We start with a 66-residue minibinder and its target, a surface-adhesin protein E-like domain-containing protein.

Target sequence: MKRIFFVLPFALIATKELYAASWLPVFSSDTDRYYINIESVKKTSYGMVNAWFKKEIVKDTVKDGQTIGDYTLLMYQVDCEQRKYGVLSAQAYKNNKHMPNSSFTSSYSEMTPAVPESIGEGVVDKSCKAWEMLSVKY

Starting design: EEEYEIKEEEFRKRFGDFFYSILFGPPYNKKNKKLQKELKEEALRIAKESGDPKLVREVENLFSDD

Computed backbone of the complex, before any changes:
């Protein structure tokens, strides 16, 4: 009796679990540590790079309900050629619980130049470097 | 750029610390080589514990110019 092997694409991927498994610290300020989710990095149809970052509070209390150990997940949209970026989503968490009144998602973002030595420079540099490696297959 | 800096300061005042931290944030400590080394070492630890050698190569790539 022969078993029939079907080559079926697994279209059902638990994308959020993949994102959680790949949080890598990539830069920091005095008060916040930033992680990139490598598996979230994608090129859009508009030629921009989208990537999820996590901003974790590591020093000092931020008013508005977040303290040390709390974090915000940020989806940045990055133009690697012009070195501009924008925020498409910010999802704030306290004690690992979502804070919907401190969160947003948008279809569009105004693009801002990455100021030298700002968080924006870090976002552009790390997003574009991550995409560069993903795009080199051979 | 001067226009960008003026806009940044005005943005900070108008939209509060939340939007400022999303778009600009506190200064990135790019020149702190000890901190960059510590971040790379932690990222490598995470990548190695995942068991995915591709992730280790991604960490090396992410820090190649730091």
């Amino acid at each position: 009796m022969k078993r029939i092997f079907f080559v079926l694409p697994f279209a059902l991927i638990a994308t959020k679990e993949l994102y959680a498994a790949s949080w890598l610290p990539v830069f920091s300020s005095d008060t916040d540590r930033y992680y990139i989710n490598i598996e979230s990095v994608k090129k859009t149809s508009y030629g921009m790079v989208n990537a999820w970052f996590k901003k974790e509070i590591v020093k000092d209390t931020v008013k508005d309900g977040q303290t040390i150990g709390d974090y915000t997940l940020l989806m940045y949209q990055v133009d690697c050629e012009q070195r501009k970026y924008g925020v498409l989503s910010a999802q704030a968490y306290k004690n690992n619980k979502h804070m919907p009144n401190s969160s947003f998602t948008s279809s569009y973002s105004e693009m801002t130049p990455a100021v030298p030595e700002s968080i924006g420079e870090g976002v552009v540099d790390k997003s574009c470097k991550a995409w560069e490696m993903l795009s080199v297959k051979y | 750029e001067e226009e960008y800096e003026i806009k940044e300061e005005e943005f900070r005042k108008r939209f509060g610390d939340f939007f400022y931290s999303i778009l600009f944030g506190p200064p990135y400590n790019k020149k702190n080589k000890k901190l960059q080394k510590e971040l790379k070492e932690e990222a490598l630890r995470i990548a190695k514990e995942s068991g995915d050698p591709k992730l280790v190569r991604e960490v090396e790539n992410l820090f190649s110019d730091d």

The binder's second helix rests against target Leu74, Val87 and Phe104. In the following loop, Tyr28 and Asn29 pair with the target's backbone, while Lys30 and Lys31 meet its glutamates. The third helix covers target Leu24, Pro25 and Phe27, and the fourth helix and acidic tail run beside the target helix bearing Lys126, Lys129 and Met133.

Every structure and outcome here is a model's prediction, untested by experiment.

## Asn61 to Arg

Binder Asn61, in the fourth helix, touches target Met133 and hydrogen-bonds to the backbone of Lys129. Arginine here is predicted to diminish binding sharply. The variant cannot be placed reliably on the target, so we have no contacts to explain why. We keep the starting design.

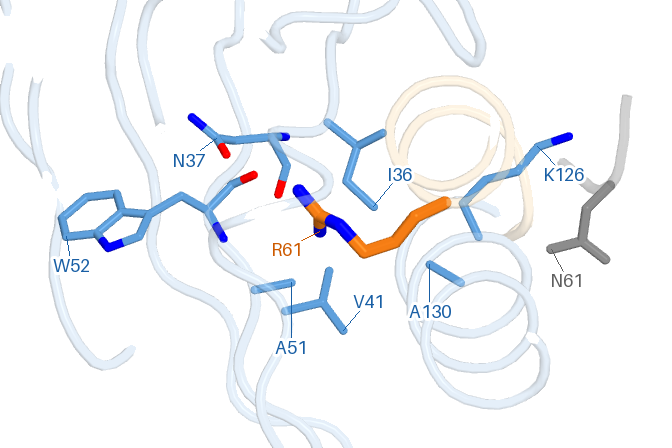
Asn61 (gray) to Arg (orange), laid onto the earlier design's pose, with target residues in blue, including Trp52, Lys126 and Ala130. These views use one predicted model apiece and draw its polar contacts as dashes; the discussion ignores those that don't recur across predictions.

## Glu58 to Ile

A turn earlier in that helix, Glu58 lies against target Ile38 and Met133. The isoleucine variant outperforms the start in silico and becomes the best design so far. Ile58 keeps those neighbors and adds target Leu134, although binder Asn61 loses its hydrogen bond. This greasy patch probably suits a hydrocarbon better than a charged group.

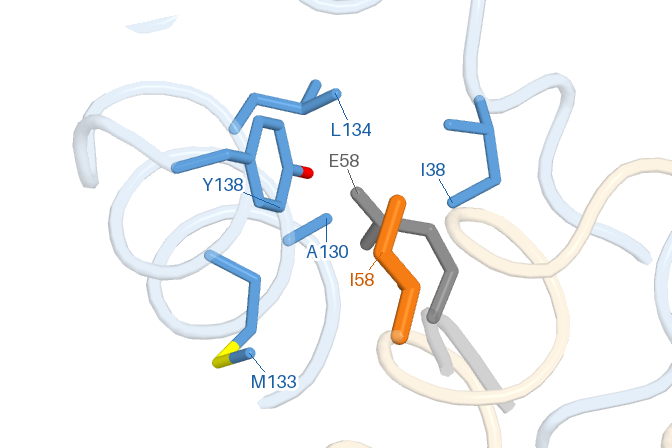
Glu58 to Ile, with target Ile38, Ala130, Met133, Leu134 and Tyr138.

## Glu42 to Pro

Now take Glu42, in the binder's third helix, which touches target Pro25. With proline, the design is expected to be a far weaker binder, and we set it aside. No dependable bound arrangement emerges. Proline lacks the backbone hydrogen that a helix needs, so it may distort this one.

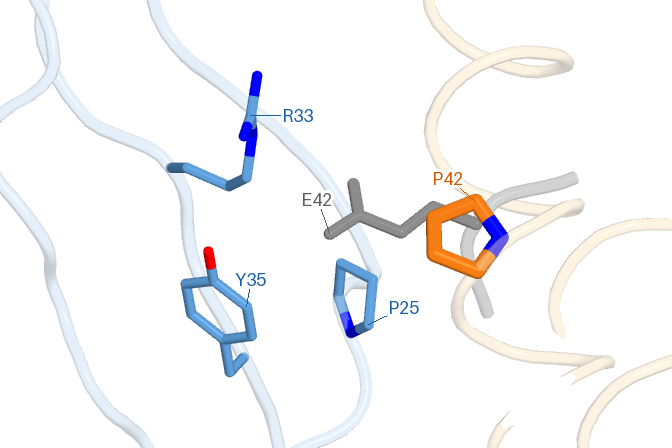
Glu42 to Pro, with target Pro25, Arg33 and Tyr35.

## Asn61 to Tyr

Back to binder Asn61, which now touches only target Met133. Tyrosine is predicted to boost binding, and we carry it forward with Ile58. The binder shifts, and Tyr61 lies against target Lys129, Glu132 and Met133, hydrogen-bonding to Glu132. A broad ring with a polar tip seems to suit this partly greasy, partly charged surface.

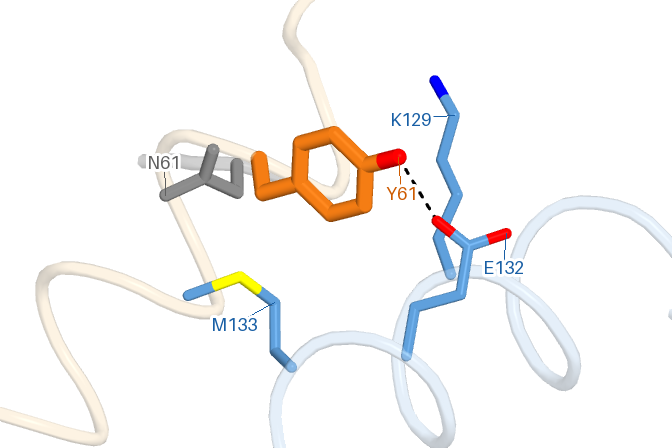
Asn61 to Tyr, with target Lys129, Glu132 and Met133.

## Ser64 to Glu

In the binder's tail, Ser64 just grazes target Lys129. Glutamate leaves predicted binding about the same, so serine stays. You might expect a salt bridge to the lysine, but Glu64 finds no lasting partner.

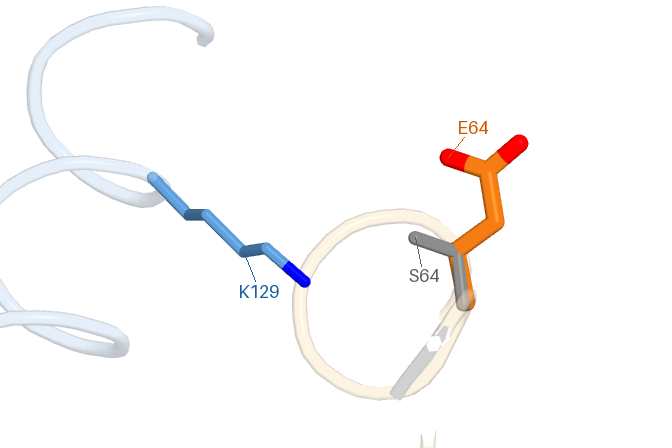
Ser64 to Glu, with target Lys129.

## Tyr61 to Arg

What about exchanging the binder tyrosine that covers target Lys129, Glu132 and Met133 for arginine? The two perform about equally in silico, and we keep tyrosine. Arg61 still touches Lys129 and Met133 and forms a salt bridge with Glu132, a gain perhaps offset by the positive charge of Lys129 and the loss of binder Asp65's bridge to it. Notice that arginine fares very poorly in the starting design, which has Glu58, so its effect apparently depends on its neighbors.

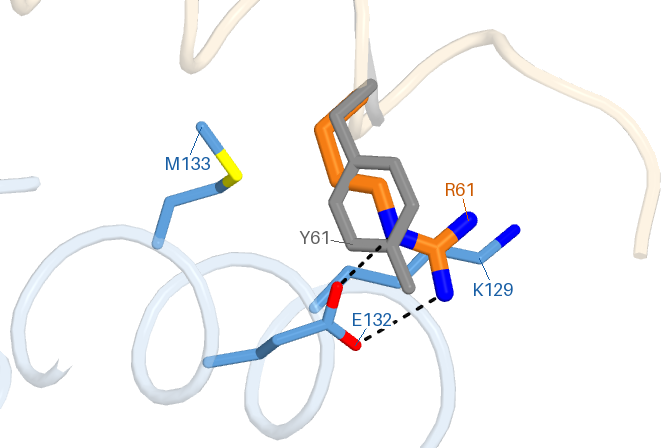
Tyr61 to Arg, with target Lys129, Glu132 and Met133.

## Glu5 to Ser

In the binder's opening loop, Glu5 brushes target Thr105. Serine is expected to make little difference, and we don't adopt it. It touches target Ser103 and Phe104 and hydrogen-bonds to the Thr105 backbone, while binder Asp65 loses its salt bridge. The gains and losses may cancel.

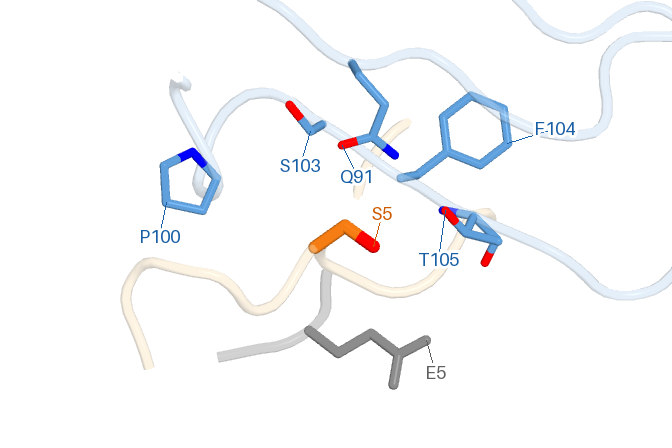
Glu5 to Ser, with the old binder laid onto the new pose, near target Ser103, Phe104 and Thr105.

## Glu8 to Trp

Glu8, in the binder's first helix, only skims target Tyr108. The mutation to tryptophan is expected to hurt, so glutamate stays. The ring never settles against the target, and a large hydrophobic group left without a partner is plausibly a liability.

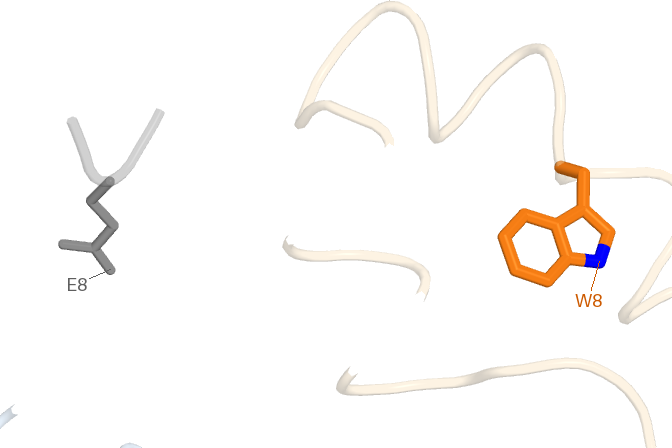
Glu8 to Trp, with the old binder laid onto the new pose and no target residue close enough to draw.

## Lys30 to Asn

Lys30, in the binder's central loop, forms a salt bridge with target Glu121. The asparagine variant is predicted to bind worse and is dropped. Shorter and uncharged, Asn30 holds on to nothing on the target, so the missing charge pair is the likely cost.

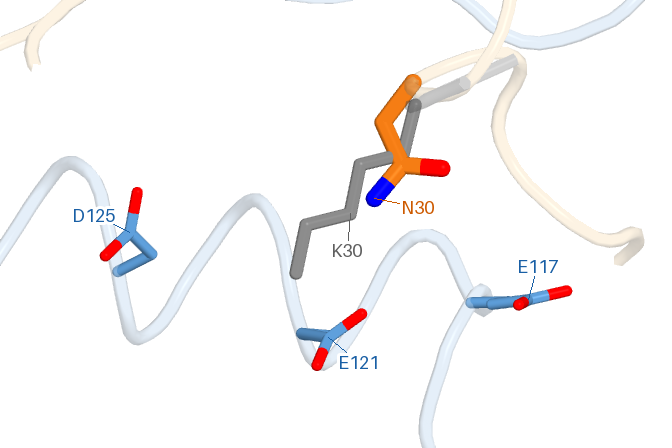
Lys30 to Asn, with target Glu117, Glu121 and Asp125.

## Leu23 to Asn

Leu23 sits in the binder's second helix and, in the best design so far, has no persistent contact with the target. Asparagine is predicted to bind about as well, and leucine remains. Asn23 touches and hydrogen-bonds to target Tyr85, so a modest polar side chain appears tolerated without adding much.

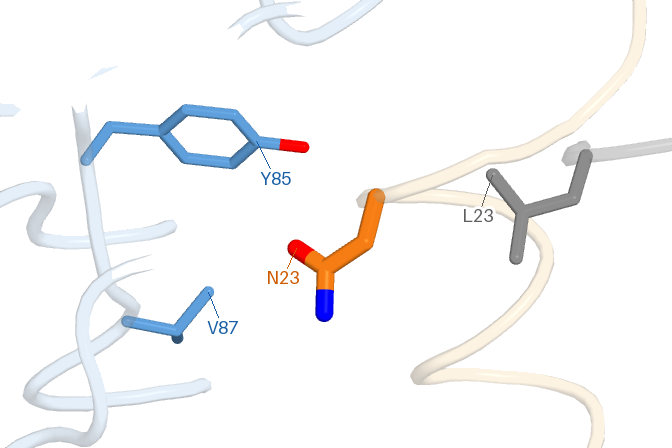
Leu23 to Asn, with the old binder laid onto the new pose, near target Tyr85 and Val87.

## Ser64 to Gly

We return to binder Ser64 and its light touch on target Lys129. Glycine underperforms in silico and is left behind. That touch disappears, as does the packing of binder Tyr28 against target Glu117, but glutamate loses both without penalty. A likelier explanation is that glycine makes the tail too flexible.

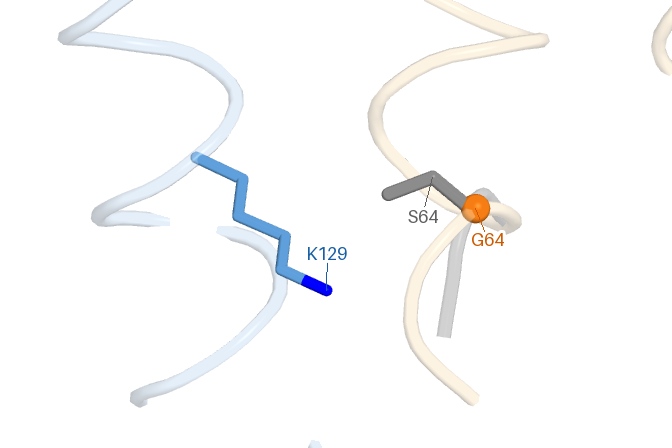
Ser64 to Gly, with target Lys129.

## Phe11 to Val

From the binder's first helix, Phe11 leans on target Phe104. Valine is predicted to diminish binding, so we keep the ring. Val11 makes no sustained contact with the target, presumably because it is too short to reach.

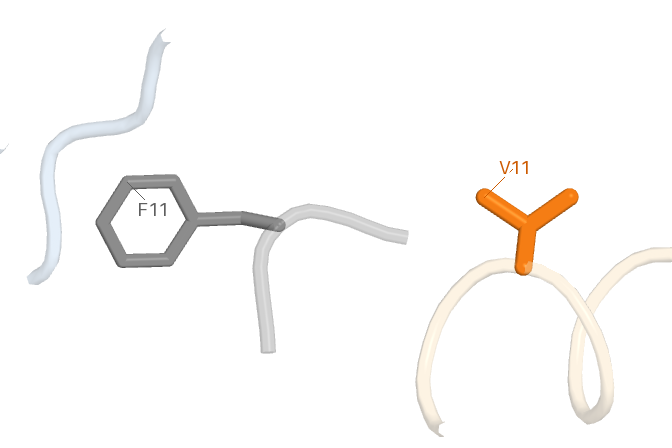
Phe11 to Val, with the old binder laid onto the new pose and no target residue near enough to show.

## Lys7 to Ser

Binder Lys7, just before the first helix, has no regular partner on the target. The serine variant is expected to be a stronger binder, and Ser7 joins Ile58 and Tyr61. It only grazes target Phe104, while binder Phe24 gains contact with target Val115. These contacts hardly explain the result, though serine often caps the start of a helix and might do so here.

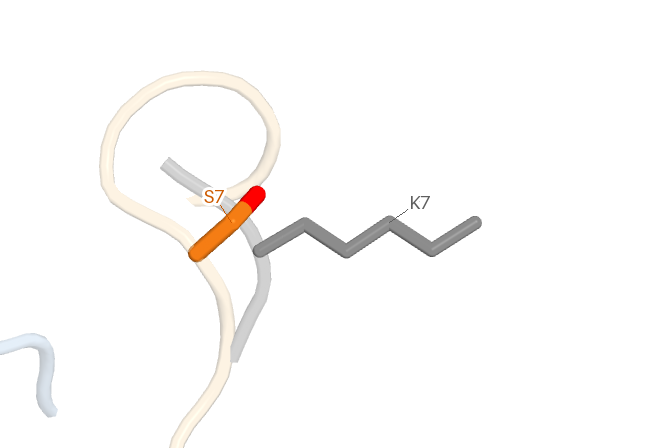
Lys7 to Ser, with the old binder laid onto the new pose and no target residue within drawing range.

## Leu23 to Tyr

With Ser7 in place, binder Leu23 touches target Tyr85 and hydrogen-bonds to it through its own backbone. Tyrosine underperforms the best design so far in silico and is not kept. Yet it preserves those interactions, reaches target Gly86, Val87 and Thr112, and hydrogen-bonds to Ser109 and the Val87 backbone. The contacts don't account for the loss; perhaps fitting the ring causes strain.

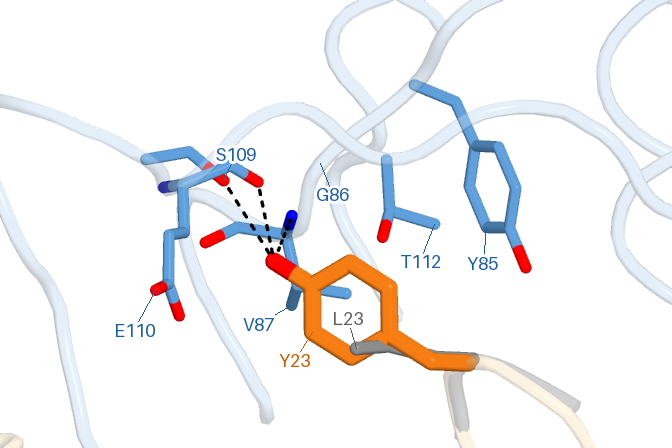
Leu23 to Tyr, with target Tyr85, Gly86, Val87, Ser109 and Thr112.

## Leu23 to Trp

Take the same leucine, still against target Tyr85, and make it tryptophan. This is expected to hurt too, so leucine stays. Trp23 spreads onto target Gly86, Val87, Glu110 and Thr112, but binder Glu8, Phe19 and Asp66 lose their links to target Ser106, Phe104 and Lys126, respectively. Together with tyrosine, this suggests limited room for bulk.

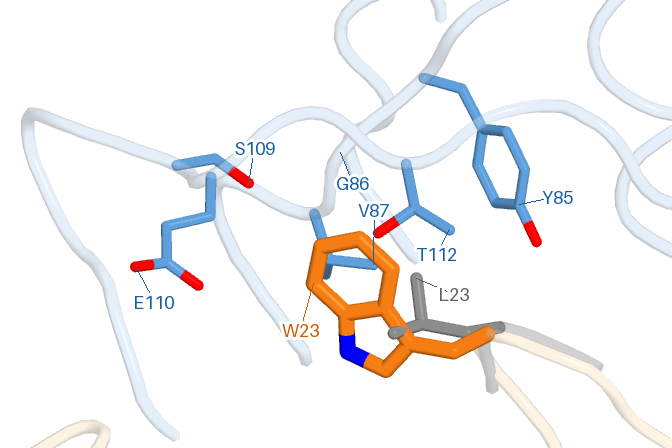
Leu23 to Trp, with target Tyr85, Gly86, Val87, Glu110 and Thr112.

## Phe19 to Met

Phe19, in the binder's second helix, rests against target Val87 and Phe104. With methionine, the design is predicted to bind worse, and we retain phenylalanine. Met19 keeps only Phe104, the binder shifts, and its Glu5 loses contacts with target Gln91, Ser103 and Thr105. The rigid ring may seat this region better than a flexible chain can.

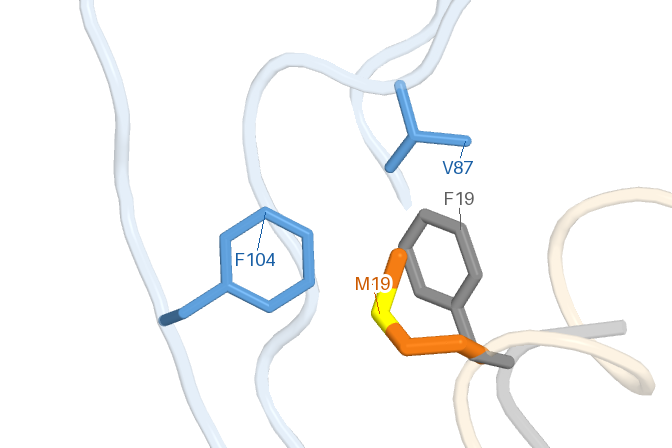
Phe19 to Met, with target Val87 and Phe104.

## What this target wants

The best design overall combines Lys7 to Ser, Glu58 to Ile and Asn61 to Tyr, and is predicted to bind far better than the start.

Final design: EEEYEISEEEFRKRFGDFFYSILFGPPYNKKNKKLQKELKEEALRIAKESGDPKLVRIVEYLFSDD

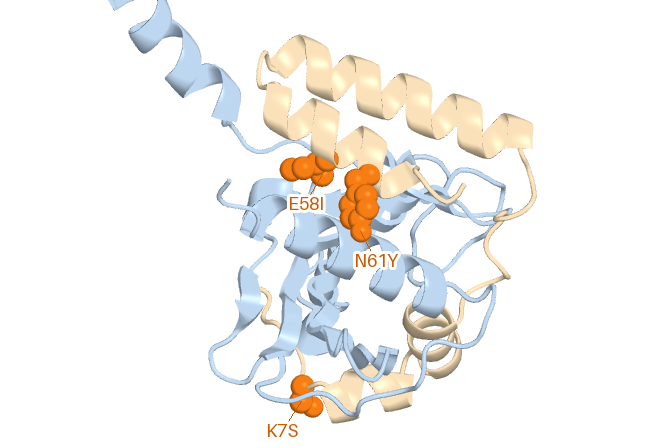
The whole final complex, with the target pale blue, the binder pale orange and the side chains that differ from the start as orange spheres.

So what do the predictions favor? On the binder's fourth helix, they favor a hydrophobic residue at 58 facing target Ile38, Met133 and Leu134. At 61, they favor a side chain that covers Met133 and reaches Glu132: tyrosine or, with Ile58 present, arginine. Around target Phe104, they prefer phenylalanines at binder positions 11 and 19, and serine over lysine at 7. In the central loop, they favor a positive charge at 30 opposite target Glu121. The backbone pairing by binder Tyr28 and Asn29 appears in both the starting and final designs, though no variant changes those residues.

The predictions argue against proline in the helix at binder position 42, glycine at 64, an unpartnered tryptophan at 8 and large aromatic rings at 23, where touching more of the target still comes with weaker predicted binding.